Scientist: The target is a 2Fe-2S ferredoxin-type domain-containing protein from Alteromonadaceae: MSQQEGRVIAGGIEVVVDGHHKSILEAYEQAGFTPEFHCREGVCGACRTTLVKGEVEYTQSPLANIPKGQILSCCSKPKGTIEVAELPPFKRKIA

The starting antibody Fv, numbered sequentially along each chain, is: VH: QITLKESGPTLVKPTQTLTLTCTFSGFSLSTSGIGVSWIRQPPGKALEWLASINSADAKVYNPSLKSRLTVTKDTSKNQVVLTMTNMDPVDTATYYCAREDSTGLDYWGQGTLVTVSS VL: DIQMTQSPSSLSTSVGDRVTITCRASQDVESAVAWYQQKPGKAPKLLIYDASSLQSGVASRFSGSGSGTDFTFTISSLQPEDVATYFCQQLYSPYLTFGQGTKLEIK

Predicted structure:
């Protein structure tokens, strides 16, 4: 069950997070988004985003303070489908 | 040689669900930075983008139509499928699939006319 | 959502004339604008990407310019085969939007 496919939704955008991704942040990068981060380890808090609906599980214990209603995308995965307030900027890649 | 082709019904009754398949060749949706987009055009009118799906299975829907649209892919079959629910006569249009990369929609299918009529 | 407002809606001019079509974005889209040509009964064809870059295989009489919110598409010397409808499109947002089109005819 820990290998279940998850989804992150913001508006009309849906990003899949599966077993190949170490975190939501990695799924964003593979999907063509440019998330903000400094450390990728839950230490600096630069990967914070607002969770609107649903829950996440953390892949490692975060050291950064996490305000209520926020998550660290760099060290978490969705439990099923979650909704966030917004996604990072999107950059279309050259093929 | 890159090609795309739309297939599905050409006549749909109001309230029915439309399912269109885009079958393509000459590229793969396993390639990073590549996607497929669906666009429609009512006769004599402007192009309207509907939805996109990329190699990472990221899906983007036109917000005004999101509740009616689903896009999926089968990378092994070189197919992308669009489903649009609750069809209405105003949805009568030519439906296109197109390859999307960083430059834009660089290869298009020939389009398929879908008429929604009682 | 980003709206693309294209003008004129139609244009009739002579072979050899210079044609100018404009497109205005409702917000800053940097240079992420493409231009398409659509001949009657056919799918659109990409001509210009990134505001000013010519797609491979496209005649050099076609060009584009602009950044931010104001964009221009130009045909330096109109040819008979250029009779078509032209569309701009922004690709800055994940949500793609097109201009409403400019129908180009020859007098």
């Amino acid at each position: 069950m820990s290998q279940q496919e998850g989804r992150v939704i913001a508006g009309g955008i849906e990003v899949v997070v599966d077993g190949h991704h170490k975190s939501i942040l990695e799924a964003y990068e593979q999907a063509g988004f440019t998330p903000e981060f400094h450390c990728r380890e839950g230490v600096c808090g630069a990967c914070r985003t607002t969770l609107v609906k649903g829950e996440v599980e953390y892949t490692q214990s975060p050291l950064a303070n996490i305000p209520k209603g926020q998550i660290l995308s760099c060290c978490s995965k969705p439990k099923g489908t979650i909704e966030v307030a917004e996604l990072p900027p999107f950059k279309r890649k050259i093929a | 040689q890159i090609t795309l082709k739309e297939s599905g019904p050409t006549l749909v009754k109001p309230t029915q669900t439309l399912t269109l398949t885009c079958t393509f060749s000459g590229f793969s949706l396993s390639t990073s930075g590549i996607g497929v987009s669906w666009i429609r055009q009512p006769p004599g009118k402007a192009l309207e983008w509907l939805a996109s799906i990329n190699s990472a299975d990221a899906k983007v829907y036109n917000p005004s139509l999101k509740s009616r649209l689903t896009v999926t892919k089968d990378t092994s079959k070189n197919q992308v499928v669009l489903t649009m629910t609750n069809m209405d006569p105003v949805d009568t249009a030519t439906y296109y699939c197109a390859r999307e990369d960083s430059t834009g929609l660089d290869y298009w299918g020939q389009g398929t006319l879908v008429t929604v009529s009682s | 959502d980003i709206q693309m407002t294209q003008s004129p809606s139609s244009l009739s001019t002579s072979v050899g004339d210079r044609v100018t079509i404009t497109c205005r974005a409702s917000q800053d889209v940097e240079s992420a604008v493409a231009w398409y040509q659509q001949k009657p009964g056919k799918a659109p064809k990409l001509l210009i990407y990134d505001a000013s870059s010519l797609q491979s295989g496209v005649a050099s009489r076609f060009s584009g310019s602009g950044s931010g919110t104001d964009f221009t598409f130009t045909i330096s010397s109109l040819q008979p085969e250029d009779v078509a409808t032209y569309f701009c499109q922004q690709l800055y947002s994940p949500y793609l939007t097109f201009g409403q089109g400019t129908k180009l005819e020859i007098k």

Colleague: All structures and outcomes here are computed rather than measured, so real binding may differ.

Scientist: The first round is heavy-chain A56L, in CDR-H2, where alanine rests against target Gln30 and Ala31. What does leucine do?

Colleague: Predicted binding is sharply reduced, and the starting design remains the baseline. The complex cannot be modelled reliably, so there are no contacts to explain why.

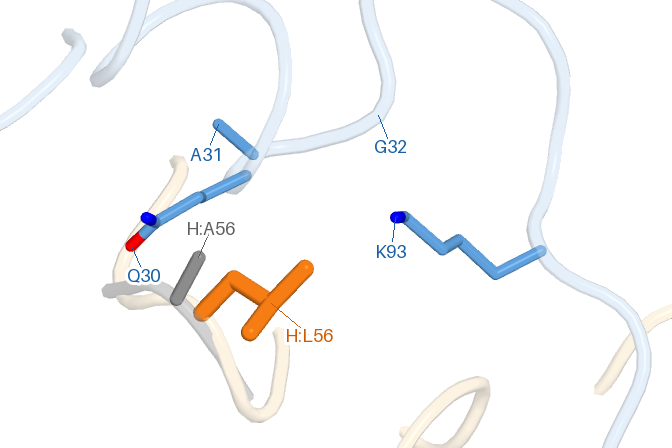
Heavy-chain A56L near target Gln30 and Ala31, with the old side chain gray, the new one orange and target residues blue. The close-ups each come from a single predicted structure, whose polar contacts are dashed; some don't hold up in repeat predictions, and the text doesn't count them.

Scientist: In the same loop, heavy-chain Ala58 touches target Ala31. What about A58V?

Colleague: It is predicted to be harmless but brings no gain, so it is not kept. Valine touches target Phe33 as well as Ala31. However, heavy-chain Asn54 loses its hydrogen bond to the Ala31 backbone, and heavy-chain Ala56 leaves target Gln30. These changes may cancel out.

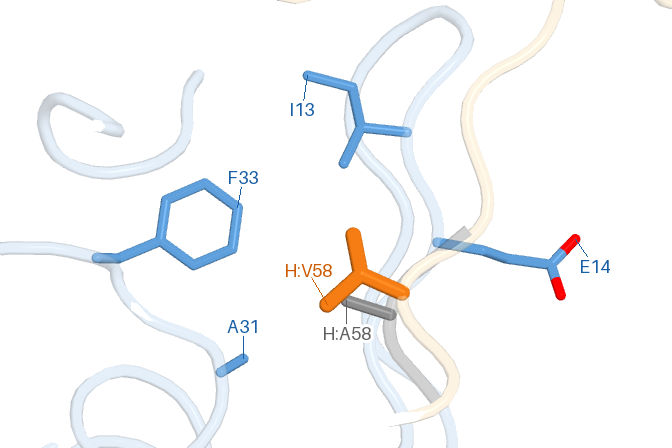
Heavy-chain A58V with target Ala31 and Phe33.

Scientist: And heavy-chain A58M, replacing that same alanine beside target Ala31?

Colleague: It outperforms in silico and becomes the baseline. Methionine reaches target Ile13, Ala31, Phe33 and Phe90, so its long, flexible side chain probably suits this hydrophobic patch. Heavy-chain framework Lys66 also gains a hydrogen bond to the target Gly11 backbone, while heavy-chain Ser102 loses contact with target Lys93.

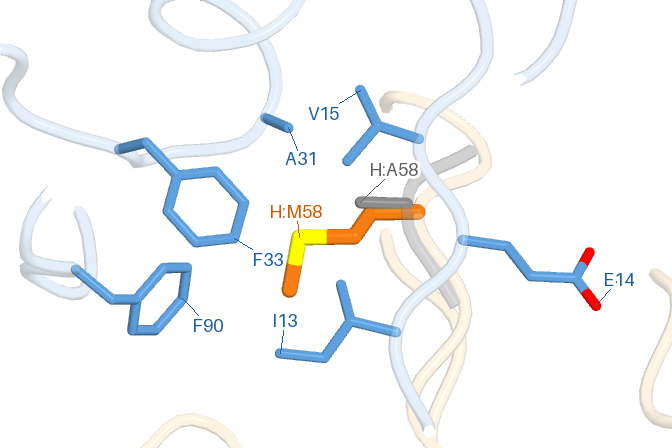
Heavy-chain A58M with target Ile13, Ala31, Phe33 and Phe90.

Scientist: Light-chain Pro94, in CDR-L3, lies against target Ile13 and Phe90, and its backbone hydrogen-bonds to Arg92. How does P94Q fare?

Colleague: Predicted binding is reduced, so proline stays. Glutamine keeps both nonpolar contacts but loses the hydrogen bond. Proline's ring may hold the backbone in position while suiting these greasy neighbours better than a polar amide does.

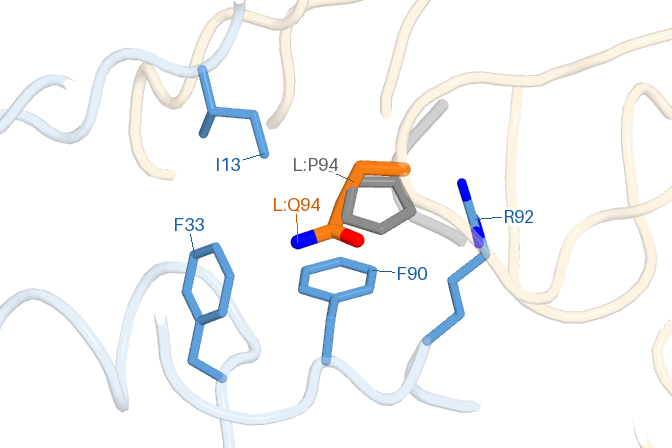
Light-chain P94Q with target Ile13, Phe90 and Arg92.

Scientist: Heavy-chain Met58 spans target Ile13, Ala31, Phe33 and Phe90. What happens with M58I?

Colleague: It underperforms badly in silico and is dropped. Isoleucine touches target Val15 and Ala31 but misses Ile13 and both phenylalanines, and heavy-chain Ile34 loses target Ala95. Hydrophobicity alone seems insufficient: a side chain that branches near the backbone probably lacks methionine's reach and adaptability.

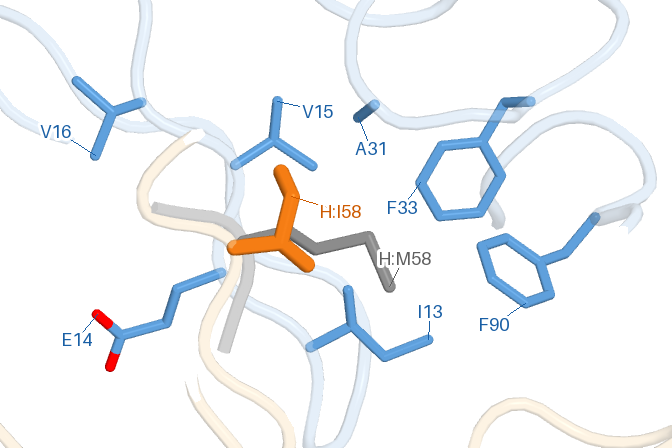
Heavy-chain M58I with target Ile13, Val15, Ala31, Phe33 and Phe90.

Scientist: Light-chain Tyr95, in CDR-L3, contacts target Gly12 and Ile13 and hydrogen-bonds to the Gly12 backbone. What does Y95F do?

Colleague: The substitution is predicted to be harmful, so tyrosine remains. Phenylalanine preserves the ring contacts but has no hydroxyl for the hydrogen bond, which likely explains the difference.

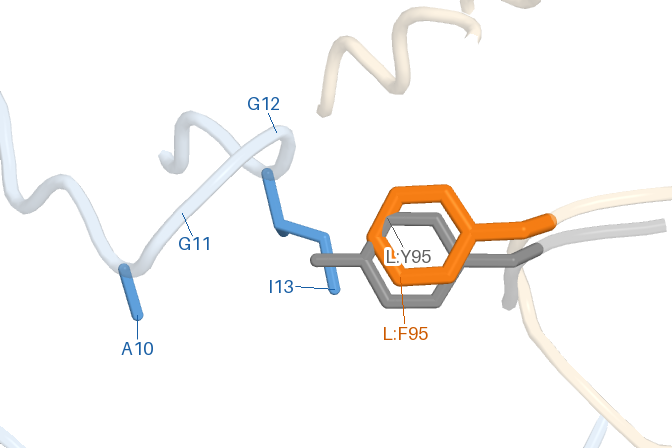
Light-chain Y95F with target Gly12 and Ile13.

Scientist: In CDR-H3, heavy-chain Ser102 sits against target Ile94. How about S102Y?

Colleague: Predicted binding is essentially unchanged, and the baseline stands. Tyrosine still touches Ile94, while light-chain Pro94 loses its backbone hydrogen bond to target Arg92. The large ring finds no new partner, which may be why it adds nothing.

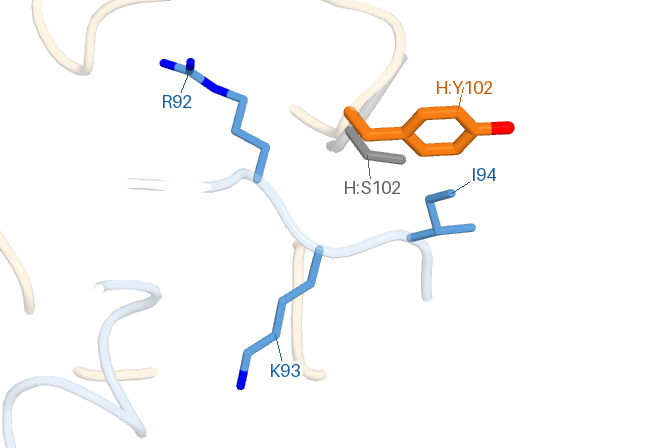
Heavy-chain S102Y with target Arg92, Lys93 and Ile94.

Scientist: Its neighbour, heavy-chain Asp101, only grazes target Arg92. What comes of reversing the charge with D101K?

Colleague: That is predicted to be harmless, with no benefit to carry forward. Lysine just brushes target Ala95. Heavy-chain Lys66 loses its hydrogen bond to target Gly11, and heavy-chain Ser102 leaves target Ile94. Neither side chain at 101 engages much, so its charge probably matters little.

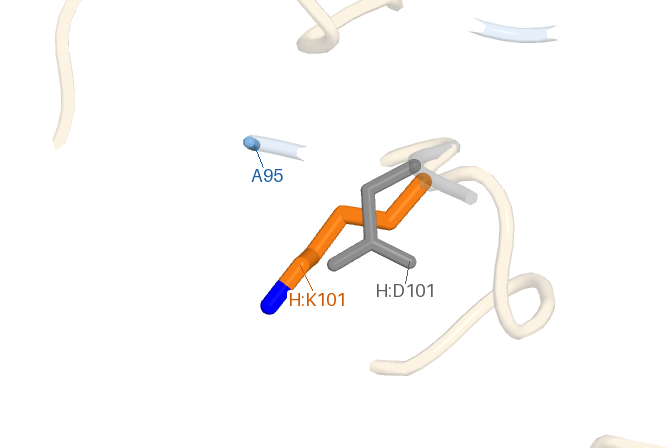
Heavy-chain D101K with target Ala95.

Scientist: Heavy-chain Glu100, also in CDR-H3, forms a salt bridge with target Arg92. And E100D?

Colleague: It underperforms in silico, so glutamate is retained. Aspartate keeps the salt bridge, and heavy-chain Ser32 and Ser102 pick up target Lys93. But heavy-chain contacts with target Ile94 and Ala95 go, as does the light-chain Ser93 backbone hydrogen bond to Arg92. The shorter acid may maintain its bridge only by shifting this stretch of the target.

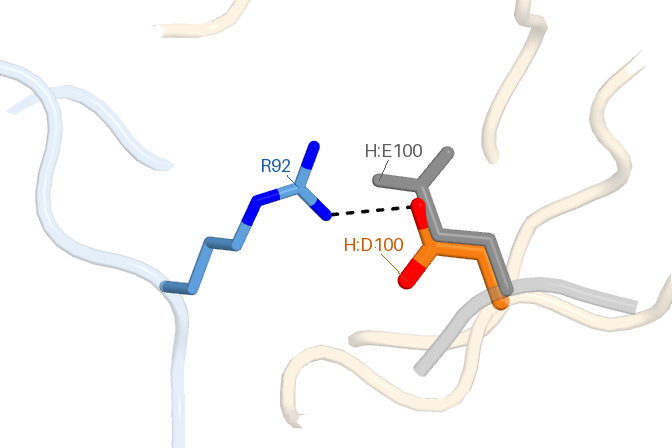
Heavy-chain E100D with target Arg92.

Scientist: Back at heavy-chain Ser102, which touches target Ile94, what does S102G give?

Colleague: Predicted binding is improved, and Gly102 joins Met58 in the baseline. Glycine itself only skims target Arg92, Lys93 and Ile94. However, heavy-chain Asp101 gains a backbone-to-backbone hydrogen bond with target Ala95, and heavy-chain Thr103 meets Ile94, although light-chain Pro94 loses its bond to Arg92. Glycine may let the loop settle against the target's tail in a way serine and tyrosine do not.

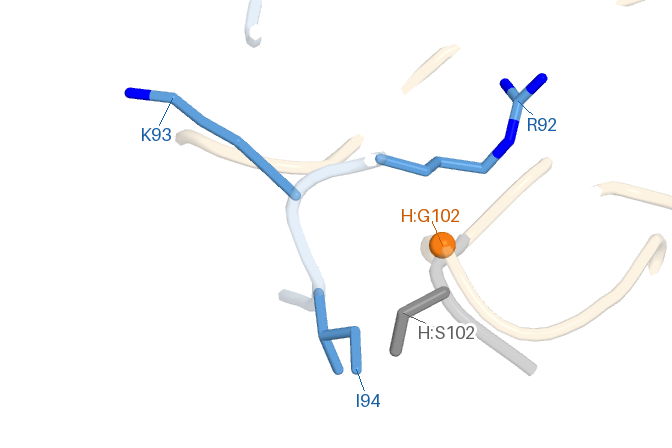
Heavy-chain S102G with target Arg92, Lys93 and Ile94.

Scientist: Heavy-chain Glu100 now lies against target Arg92 as well as pairing with its charge. What about E100R?

Colleague: It is predicted to be very harmful and is discarded. The new arginine finds no stable partner, and the heavy chain loses contacts with target Ile94 and Ala95. Target Arg92 instead engages light-chain Glu30, Ser31 and Ala32. Repulsion between the arginines plausibly displaces the tail, and the new contacts apparently cannot compensate.

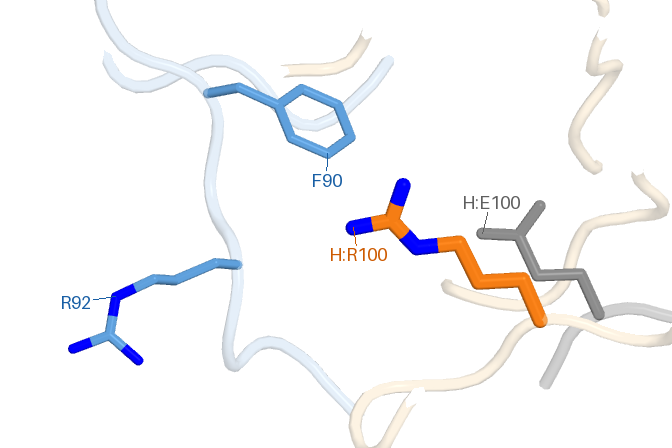
Heavy-chain E100R with target Phe90 and Arg92.

Scientist: On the present baseline, heavy-chain Ala56 touches target Gln30. How does A56L fare in this round?

Colleague: Here it is predicted to be helpful, and it is carried forward. Leucine contacts both target Gln30 and Ala31. Heavy-chain Met58 gives up Ala31 and Phe90 but keeps Phe33, and heavy-chain Lys59 replaces Tyr61 against target Glu14. Leucine may cover this helix more fully than alanine. Given the first round, its benefit appears to depend on the substitutions adopted since.

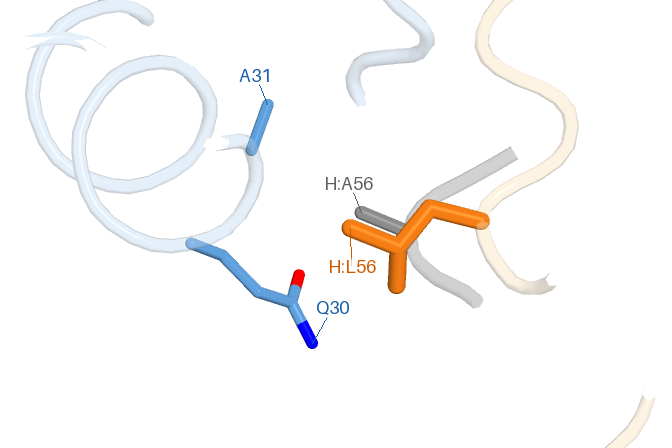
Heavy-chain A56L with target Gln30 and Ala31.

Scientist: Light-chain Pro94 still rests against target Ile13 and Phe90. What does P94D do?

Colleague: Predicted binding is greatly reduced, so proline stays. No dependable arrangement emerges from which to read contacts. Placing a charge against nonpolar residues is probably costly, which would fit the milder setback with neutral glutamine.

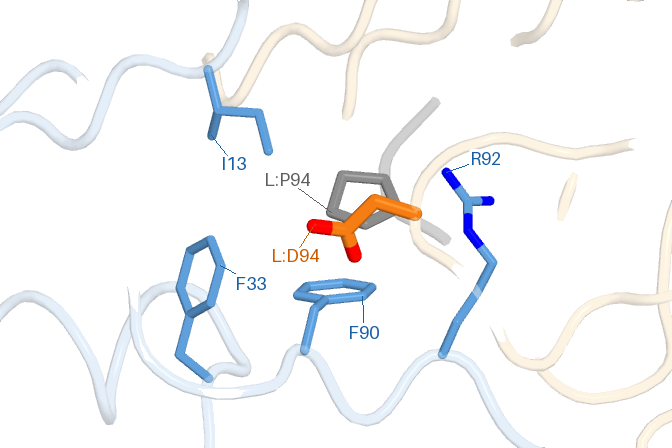
Light-chain P94D with target Ile13, Phe33 and Phe90.

Scientist: Next door, light-chain Ser93 hydrogen-bonds through its backbone to target Arg92. And S93D?

Colleague: Predicted binding is about unchanged, and the baseline keeps serine. Aspartate makes the same bond, while light-chain Leu91 gains contact with Arg92. A backbone interaction probably depends little on which of these side chains is attached.

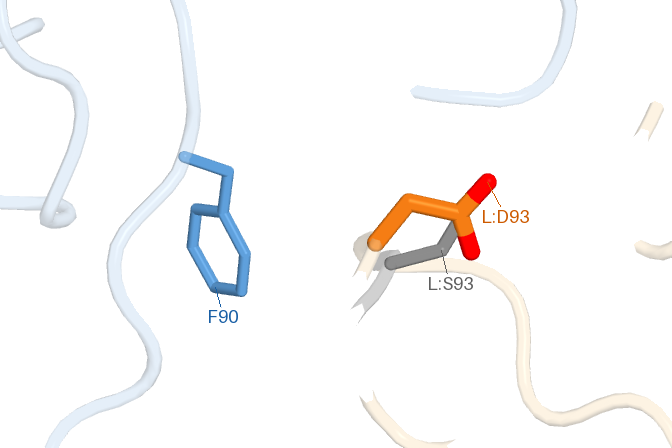
Light-chain S93D with target Phe90.

Scientist: Heavy-chain Met58 currently contacts target Phe33. What follows from M58A?

Colleague: It underperforms by a wide margin in silico, so methionine remains. The model gives no trustworthy complex, as in the first round, which also pairs heavy-chain Leu56 with Ala58. This suggests that Leu56 needs Met58, perhaps to anchor the loop, and that Gly102 alone cannot make up for its absence.

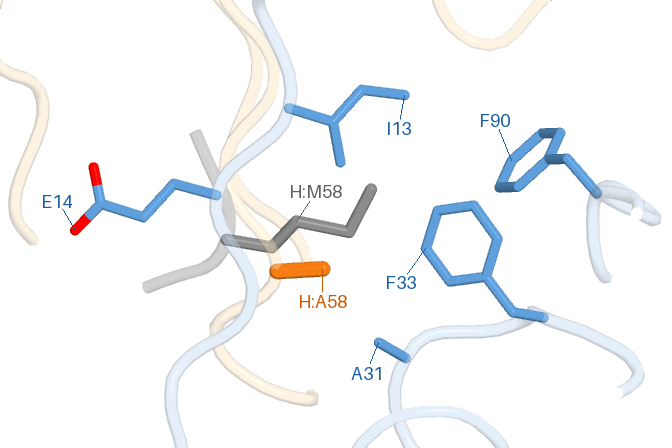
Heavy-chain M58A with target Ile13, Ala31, Phe33 and Phe90.

Scientist: Which design comes out best overall?

Colleague: Heavy-chain A56L/A58M/S102G, with the light chain unchanged. It far outperforms the start in silico, and its interface is confidently predicted. Its sequence is: VH: QITLKESGPTLVKPTQTLTLTCTFSGFSLSTSGIGVSWIRQPPGKALEWLASINSLDMKVYNPSLKSRLTVTKDTSKNQVVLTMTNMDPVDTATYYCAREDGTGLDYWGQGTLVTVSS VL: DIQMTQSPSSLSTSVGDRVTITCRASQDVESAVAWYQQKPGKAPKLLIYDASSLQSGVASRFSGSGSGTDFTFTISSLQPEDVATYFCQQLYSPYLTFGQGTKLEIK

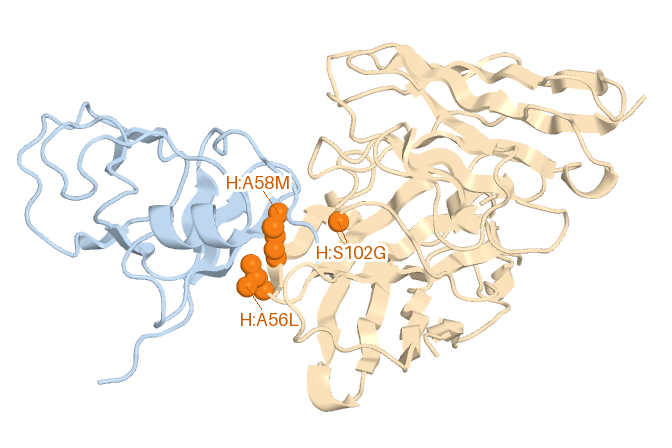
The whole final complex, with the target pale blue, the binder pale orange and side chains that differ from the start as orange spheres.

Scientist: So what does this target want from a binder?

Colleague: The predictions favor a long, flexible hydrophobic side chain, methionine, at heavy-chain 58 to reach target Phe33. With that present, they favor leucine at heavy-chain 56 against target Gln30 and Ala31. Along the target's tail, they prefer heavy-chain Glu100 to pair with Arg92, and glycine at heavy-chain 102, whose neighbours meet Ile94 and Ala95. Light-chain Pro94 suits target Ile13 and Phe90, while light-chain Tyr95 supplies a hydroxyl for the Gly12 backbone. Backbone hydrogen bonds also support the modelled interface, from heavy-chain Lys59 and Tyr61 to target Glu14 and Gly12, and from light-chain Leu91 and Ser93 to target Arg92.

Heavy-chain 101 and light-chain 93 appear to tolerate the charge changes tried. The predictions argue against isoleucine at heavy-chain 58, heavy-chain Leu56 paired with Ala58, a shorter acid or a positive charge at heavy-chain 100, polar or charged replacements for light-chain Pro94, and removing the hydroxyl from light-chain Tyr95.